Researcher: The target is mitomycin resistance protein McrB from Streptomyces lavendulae: MTSSDGSDLTTLVNVGRSVARYFERIGITEIAQLRDRDPVELYERMSAAFGQRLDPCLLDTVMSAVDQAEGLPARPWWHYTPERKRLLAGEGHDRAGGTAGEGTA

The starting nanobody is: EVQLVESGGGVVQPGGSLRLSCAASGFTYPVRLSAWYRQAAGIERELIASISKSDGAIYVDSVKGRFTISRDNSENTMYLQMNSLRAEDTGLYYCARTIFSREFVFYWGQGTLVTVSS

The predicted pose of the binder on its target:
């Protein structure tokens, strides 16, 4: 078991095994891959990988992960909630009790 | 009405190349994310490549450096260029897209078969 590599996503604050799995499903396995990425677009890719809109709180964690990969201080994920709500409101995405549609063709 | 139709699959030897195409019709909203998925026998369909206008392409490690996703300027056709094919690339390949809309809406086609065998 190698845990000392700086590329392991689970070394990031707020990123446990389940969050790391979301990143892995879209092809992000190393911290360096997070640099210069748009967190909202990563969240969209994660939702596509699972075929449904994911919990918006996951985006808080993705924002934190991108900041850490760019060398910014680690913050608790809830630090990002106000900005995440602003970003998603600008795109018309609301988490009000409804379900995101599953695509069936 | 709305359709995604994959083409370009076939049988190829290890080390060979194929170019898959994905033709879209009936869409009235701009595309947000375009993606390719692969389903091997006995395995769940997996995202292997995705591209958006604002954030570029991302590939899973198993195809990185060998596959290239792209789309034309009209956004009606998306491609997957597959080089250095291996036996483990055998499977059904699906294209998919999301659009800019108030709801998360995800579309995919019926798939095109790629068989890599000697």
């Amino acid at each position: 078991m190698t845990s000392s590599d700086g590329s392991d996503l689970t070394t990031l604050v707020n990123v446990g095994r389940s969050v790391a799995r979301y990143f892995e499903r879209i092809g992000i396995t190393e911290i360096a891959q997070l640099r210069d990425r748009d967190p909202v677009e990563l969240y969209e890719r994660m939702s596509a990988a699972f075929g449904q809109r994911l919990d918006p709180c996951l985006l808080d964690t993705v924002m934190s992960a991108v900041d850490q990969a760019e060398g910014l201080p680690a913050r608790p994920w809830w630090h990002y909630t106000p900005e995440r709500k602003r970003l998603l409101a600008g795109e018309g995405h609301d988490r009000a009790g409804g379900t995101a549609g599953e695509g069936t063709a | 009405e709305v359709q995604l139709v994959e083409s370009g699959g076939g049988v190829v030897q290890p080390g060979g190349s194929l170019r898959l195409s994905c033709a879209a019709s009936g869409f009235t909203y701009p595309v947000r994310l375009s993606a390719w998925y692969r389903q091997a026998a006995g395995i769940e369909r997996e995202l292997i490549a995705s591209i958006s206008k604002s954030d570029g392409a991302i590939y899973v490690d198993s195809v990185k450096g060998r596959f290239t996703i792209s789309r034309d300027n009209s956004e009606n056709t998306m491609y997957l260029q597959m080089n250095s094919l291996r036996a483990e690339d055998t499977g059904l390949y699906y294209c998919a897209r999301t659009i800019f809309s108030r709801e998360f809406v995800f579309y995919w086609g019926q798939g095109t078969l790629v068989t890599v065998s000697s």

Modeller: All structures and binding outcomes here are computed predictions, not measurements.

Researcher: Numbering each chain sequentially, binder D55 in CDR2 forms salt bridges with target R37 and R45, and F106 in CDR3 rests on target A48. Is D55L with F106V likely to strengthen binding?

Modeller: No, probably neutral. The binder docks differently, with L55 against target L87 and V106 against target L72 and P73, so this says little about the original site.

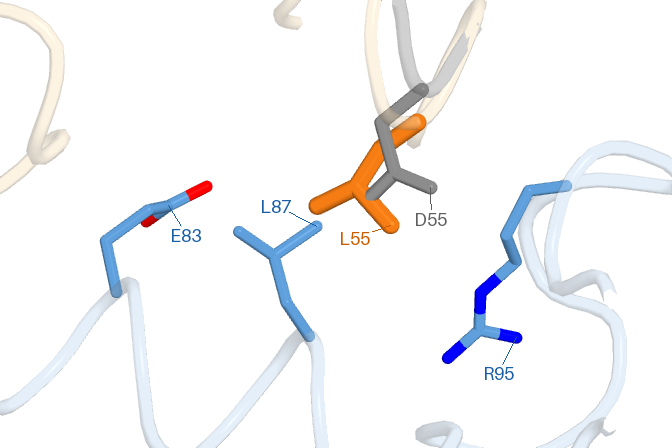
D55L near target E83, L87 and R95, with the old binder laid onto the new pose (old side chain gray, new orange, target residues blue). Here and below, any dashes link polar atoms that lie close in one sampled model; a bond that most other predictions lack is treated as absent in the text.

Researcher: Binder A57 in CDR2 hydrogen-bonds to target R37 through its backbone. Does A57W strengthen binding?

Modeller: No, predicted binding gets much weaker. That bond survives, but binder D55 loses its polar links to target R37 and D38. The bulky indole may disturb the loop.

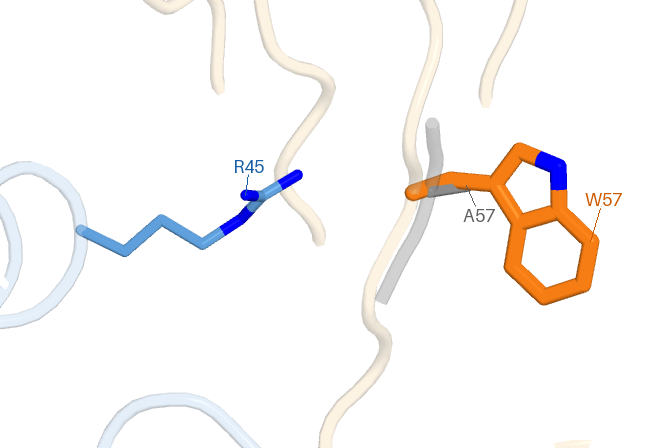
A57W beside target R45.

Researcher: Binder F104 in CDR3 lies against target S47, Q52 and R53. In which direction does F104R push binding?

Modeller: Sharply downward in the prediction, with no reliable pose. Arginine probably sacrifices aromatic packing while bringing a like charge toward target R53.

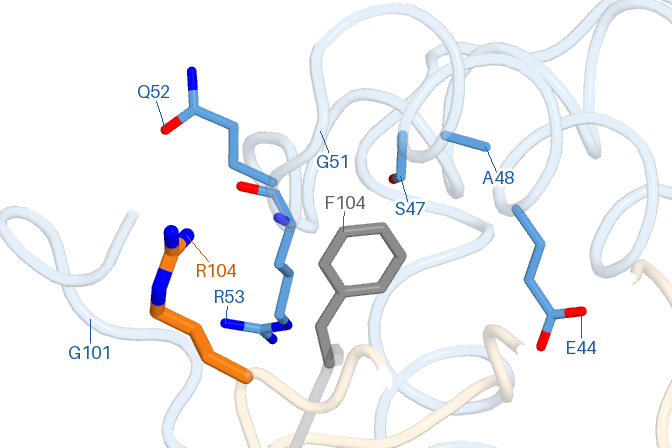
F104R with target S47, Q52 and R53.

Researcher: Binder I58 in CDR2 nestles against target G27, I28, R37 and R45. Does I58D reduce binding?

Modeller: Yes, predicted binding falls steeply, and the binder's placement becomes uncertain. Despite the nearby arginines, this spot seems to need nonpolar bulk, and burying a carboxylate is costly.

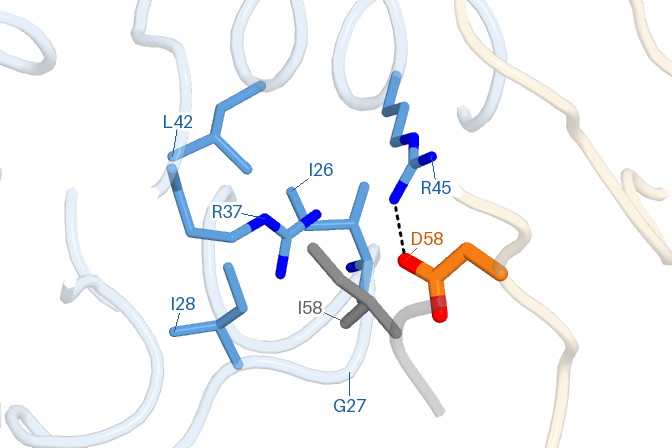
I58D among target G27, I28, R37 and R45.

Researcher: Binder S54 in CDR2 only grazes target E41. Verdict on S54K?

Modeller: Neutral, as modelled. Lysine forms a salt bridge with target D38 and leans on E41, while binder R32 and F104 lose some packing. The gains and losses may cancel.

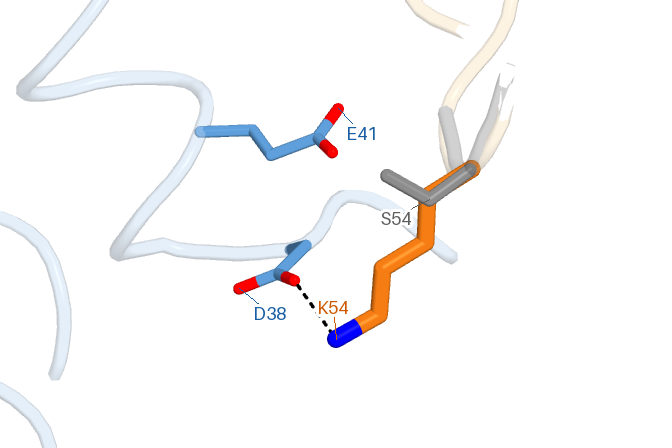
S54K beside target D38 and E41.

Researcher: Binder I51 in CDR2 scarcely reaches target R45. Claim: the I51Q variant and the parent sequence bind about equally. True or false?

Modeller: False; it is predicted to bind slightly worse. Glutamine makes just as little contact, but the pose shifts, costing binder R32 its salt bridge to target E91 and binder F104 some packing. The effect is probably indirect.

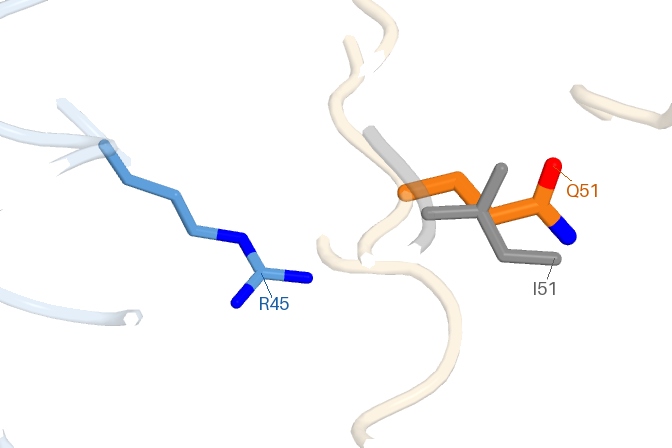
I51Q near target R45.

Researcher: Back to binder F106, which covers target A48. Is F106Q likely to strengthen binding?

Modeller: No, it probably weakens it greatly, and no dependable pose emerges. A polar amide is presumably a poor partner for the methyl group of that helical alanine.

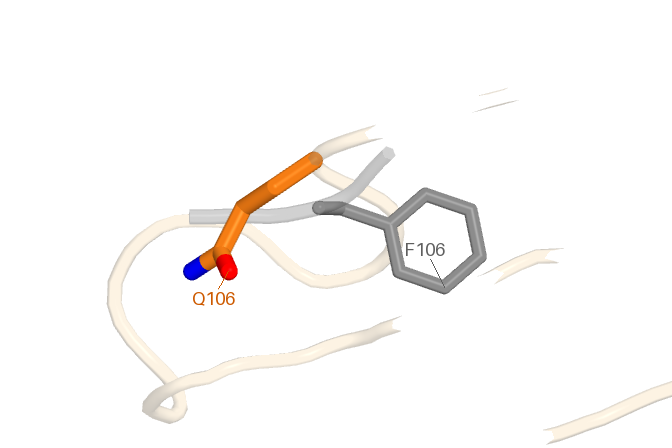
F106Q, with the old binder laid onto the new pose.

Researcher: Binder R32 in CDR1 forms salt bridges with target E41 and E91, while R102 in CDR3 brushes target G92. Does R32S with R102L strengthen binding?

Modeller: No, predicted binding gets far weaker, without a settled pose. Losing those salt bridges is a plausible cause, but the two substitutions cannot be separated.

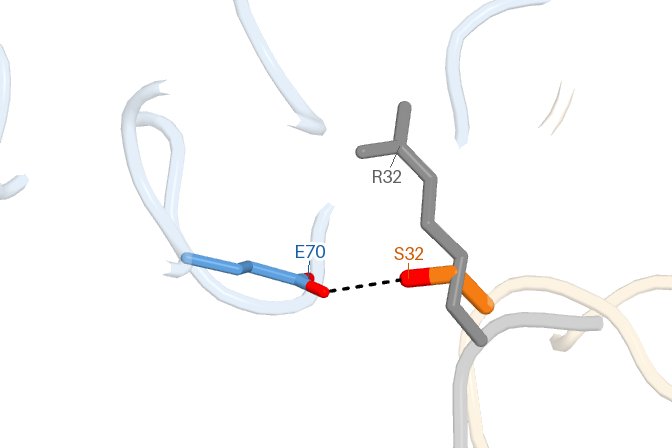
R32S near target E70, with the old binder laid onto the new pose.

Researcher: Binder D55 pairs with target R37 and R45 and bonds to the backbone of D38. In which direction does D55Y push binding?

Modeller: Far downward, as computed, leaving the docking unclear. A large neutral ring probably cannot sustain that network. Leucine lacks the charge too, but its variant holds level in a different pose, with a second substitution.

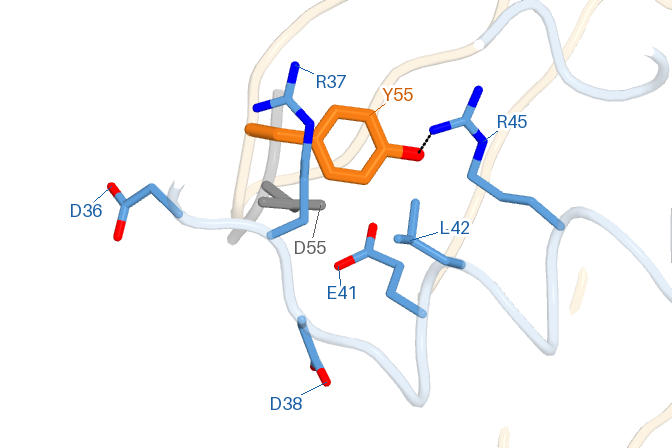
D55Y among target R37, D38, E41 and R45.

Researcher: Binder S54 still skims target E41, and F106 sits on target A48. Does S54K with F106I reduce binding?

Modeller: No, it increases predicted binding, and this variant becomes the parent sequence. K54 forms salt bridges with target D38 and E91, and I106 meets target G51. Since S54K alone is neutral, the compact, nonpolar isoleucine probably contributes, by itself or together with the lysine.

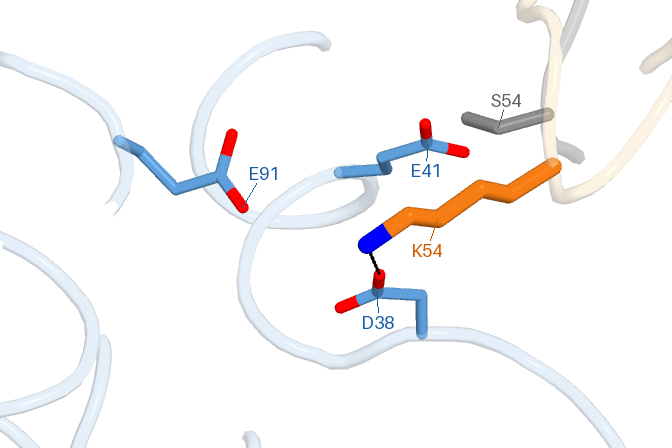
S54K with target D38, E41 and E91.

Researcher: Binder S50 in CDR2 hydrogen-bonds to target R45, and R102 lightly contacts target R53, G92, R95 and A96. Verdict on S50W with R102F?

Modeller: Strongly detrimental in the prediction, with no trustworthy pose. Tryptophan may crowd target R45, although R102F could share the blame.

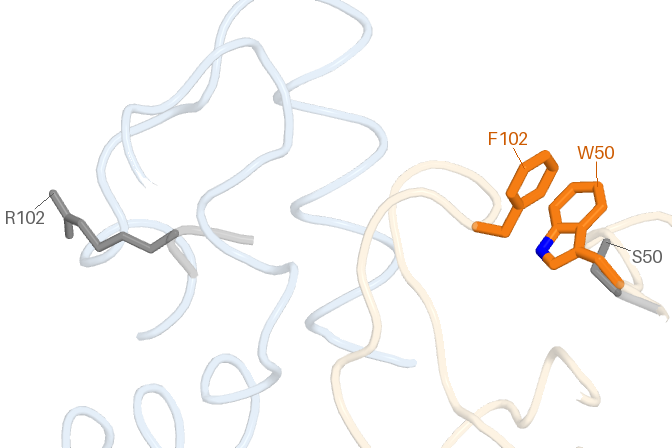
R102F and S50W, with the old binder laid onto the new pose.

Researcher: Binder Y29 in CDR1 has no lasting target contact, and the backbone of G56 in CDR2 bonds to target R45. Claim: the variant with Y29E and G56S binds about as well as the parent sequence. True or false?

Modeller: False; it is predicted to bind slightly better, and both substitutions carry forward. S56 keeps the backbone bond and adds a hydrogen bond to target R37, while E29 finds no steady partner. The added bond may help, but neither substitution is tested alone.

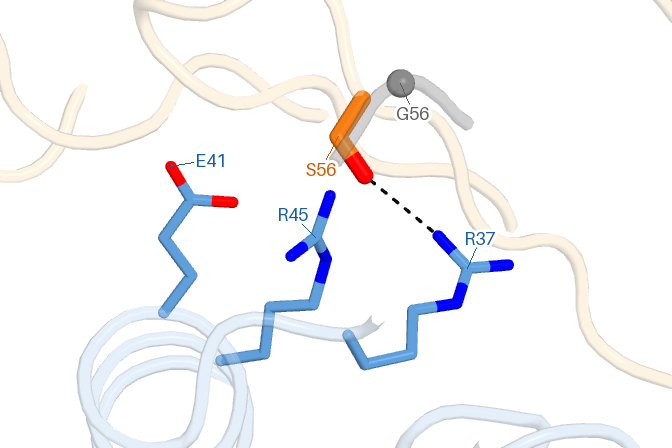
G56S with target R37, E41 and R45.

Researcher: Binder K54 now pairs with target D38. Is K54R likely to strengthen binding?

Modeller: No, probably neutral, so lysine stays. Arginine forms salt bridges with both target D38 and E41, but either positive side chain seems to serve.

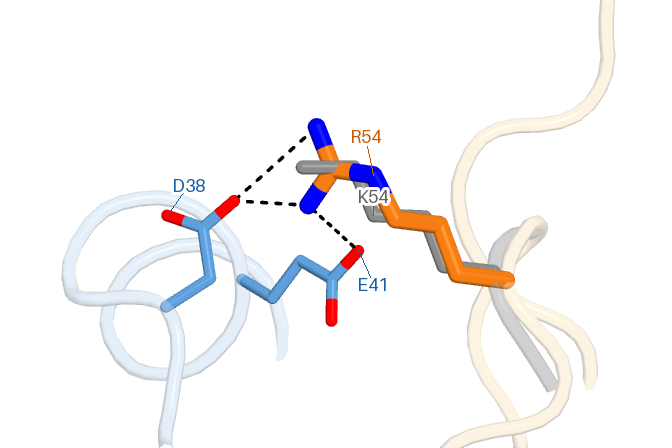
K54R beside target D38 and E41.

Researcher: Binder R102 now forms a salt bridge with target D94. Does R102K strengthen binding?

Modeller: No, predicted binding stays about the same, and arginine remains. K102 instead bonds through its backbone to target R53, suggesting that the salt bridge is replaceable.

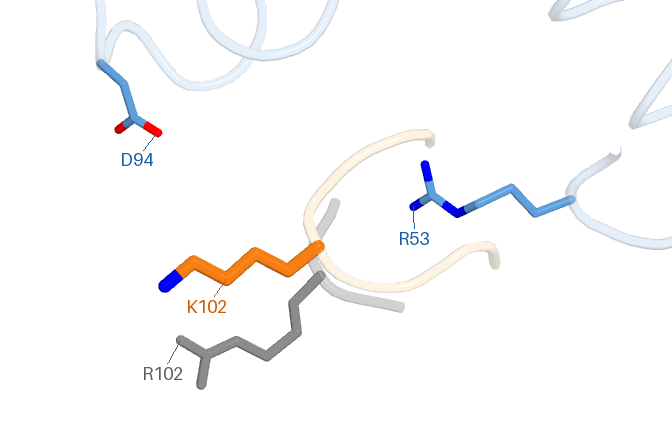
R102K with target R53 and D94.

Researcher: Binder S50 touches and hydrogen-bonds to target R45. In which direction does S50D push binding?

Modeller: Steeply downward, as modelled, even though aspartate forms a salt bridge with R45. Binder Y37 loses its hydrogen bond to the backbone of target A48, and binder L47 and I58 lose packing against target A49 and G27, respectively. Accommodating the charge apparently unsettles the surrounding interface.

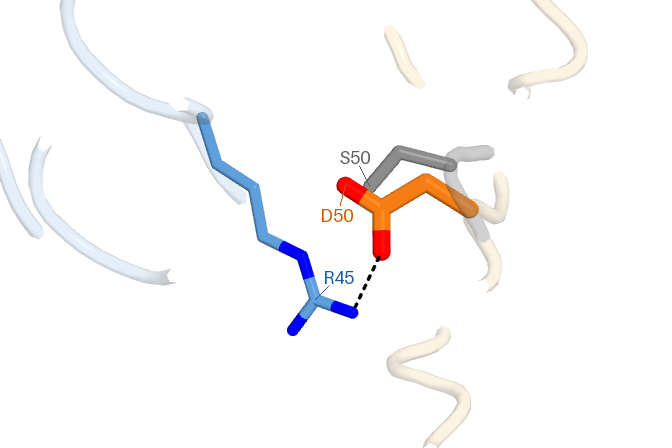
S50D beside target R45.

Researcher: Binder A57 still holds target R37 through its backbone. Does A57I reduce binding?

Modeller: No, it increases predicted binding, and the substitution is kept. The backbone bond persists, and binder K54 regains packing against target E41. These contacts do not clearly explain the gain; a β-branched side chain might steady the loop without tryptophan's bulk.

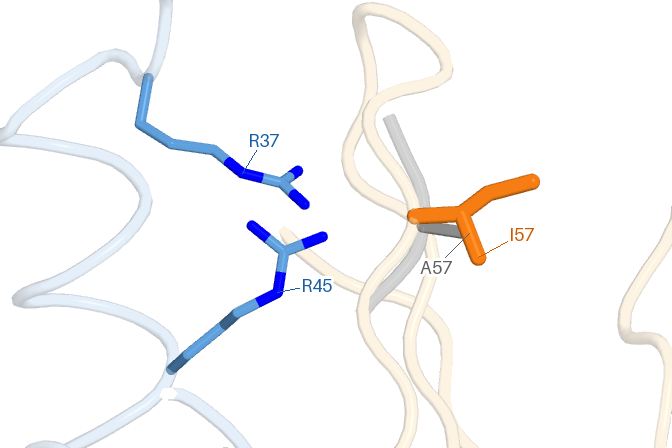
A57I with target R37 and R45.

Researcher: Which variant ranks highest overall?

Modeller: The one carrying Y29E, S54K, G56S, A57I and F106I, which has a confidently modelled interface and is predicted to bind far better than the start: EVQLVESGGGVVQPGGSLRLSCAASGFTEPVRLSAWYRQAAGIERELIASISKKDSIIYVDSVKGRFTISRDNSENTMYLQMNSLRAEDTGLYYCARTIFSREFVIYWGQGTLVTVSS

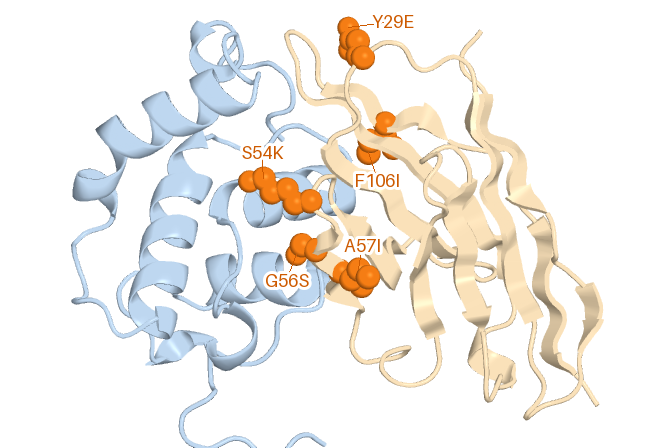
The whole final complex, with the target pale blue, the binder pale orange and side chains that differ from the start as orange spheres.

Researcher: What does this target want from a binder?

Modeller: The predictions favor a CDR2 fitted closely around target R37 and R45, with a small neutral serine at binder position 50 and isoleucines at 57 and 58. Serine at 56 may help a little. Positive binder residues R32, K53 and K54 face the acidic patch of target D38, E41, E44 and E91.

They also favor nonpolar cover for the target stretch from S47 to R53, supplied by binder F104, I106 and framework L47, with framework Y37 bonding to the target backbone.

They disfavor aspartate at binder position 50 or 58, tyrosine at 55, tryptophan at 57, arginine at 104 and glutamine at 106 or, mildly, 51. An added salt bridge does not by itself improve predicted binding, and preserving the packing around it appears to matter more.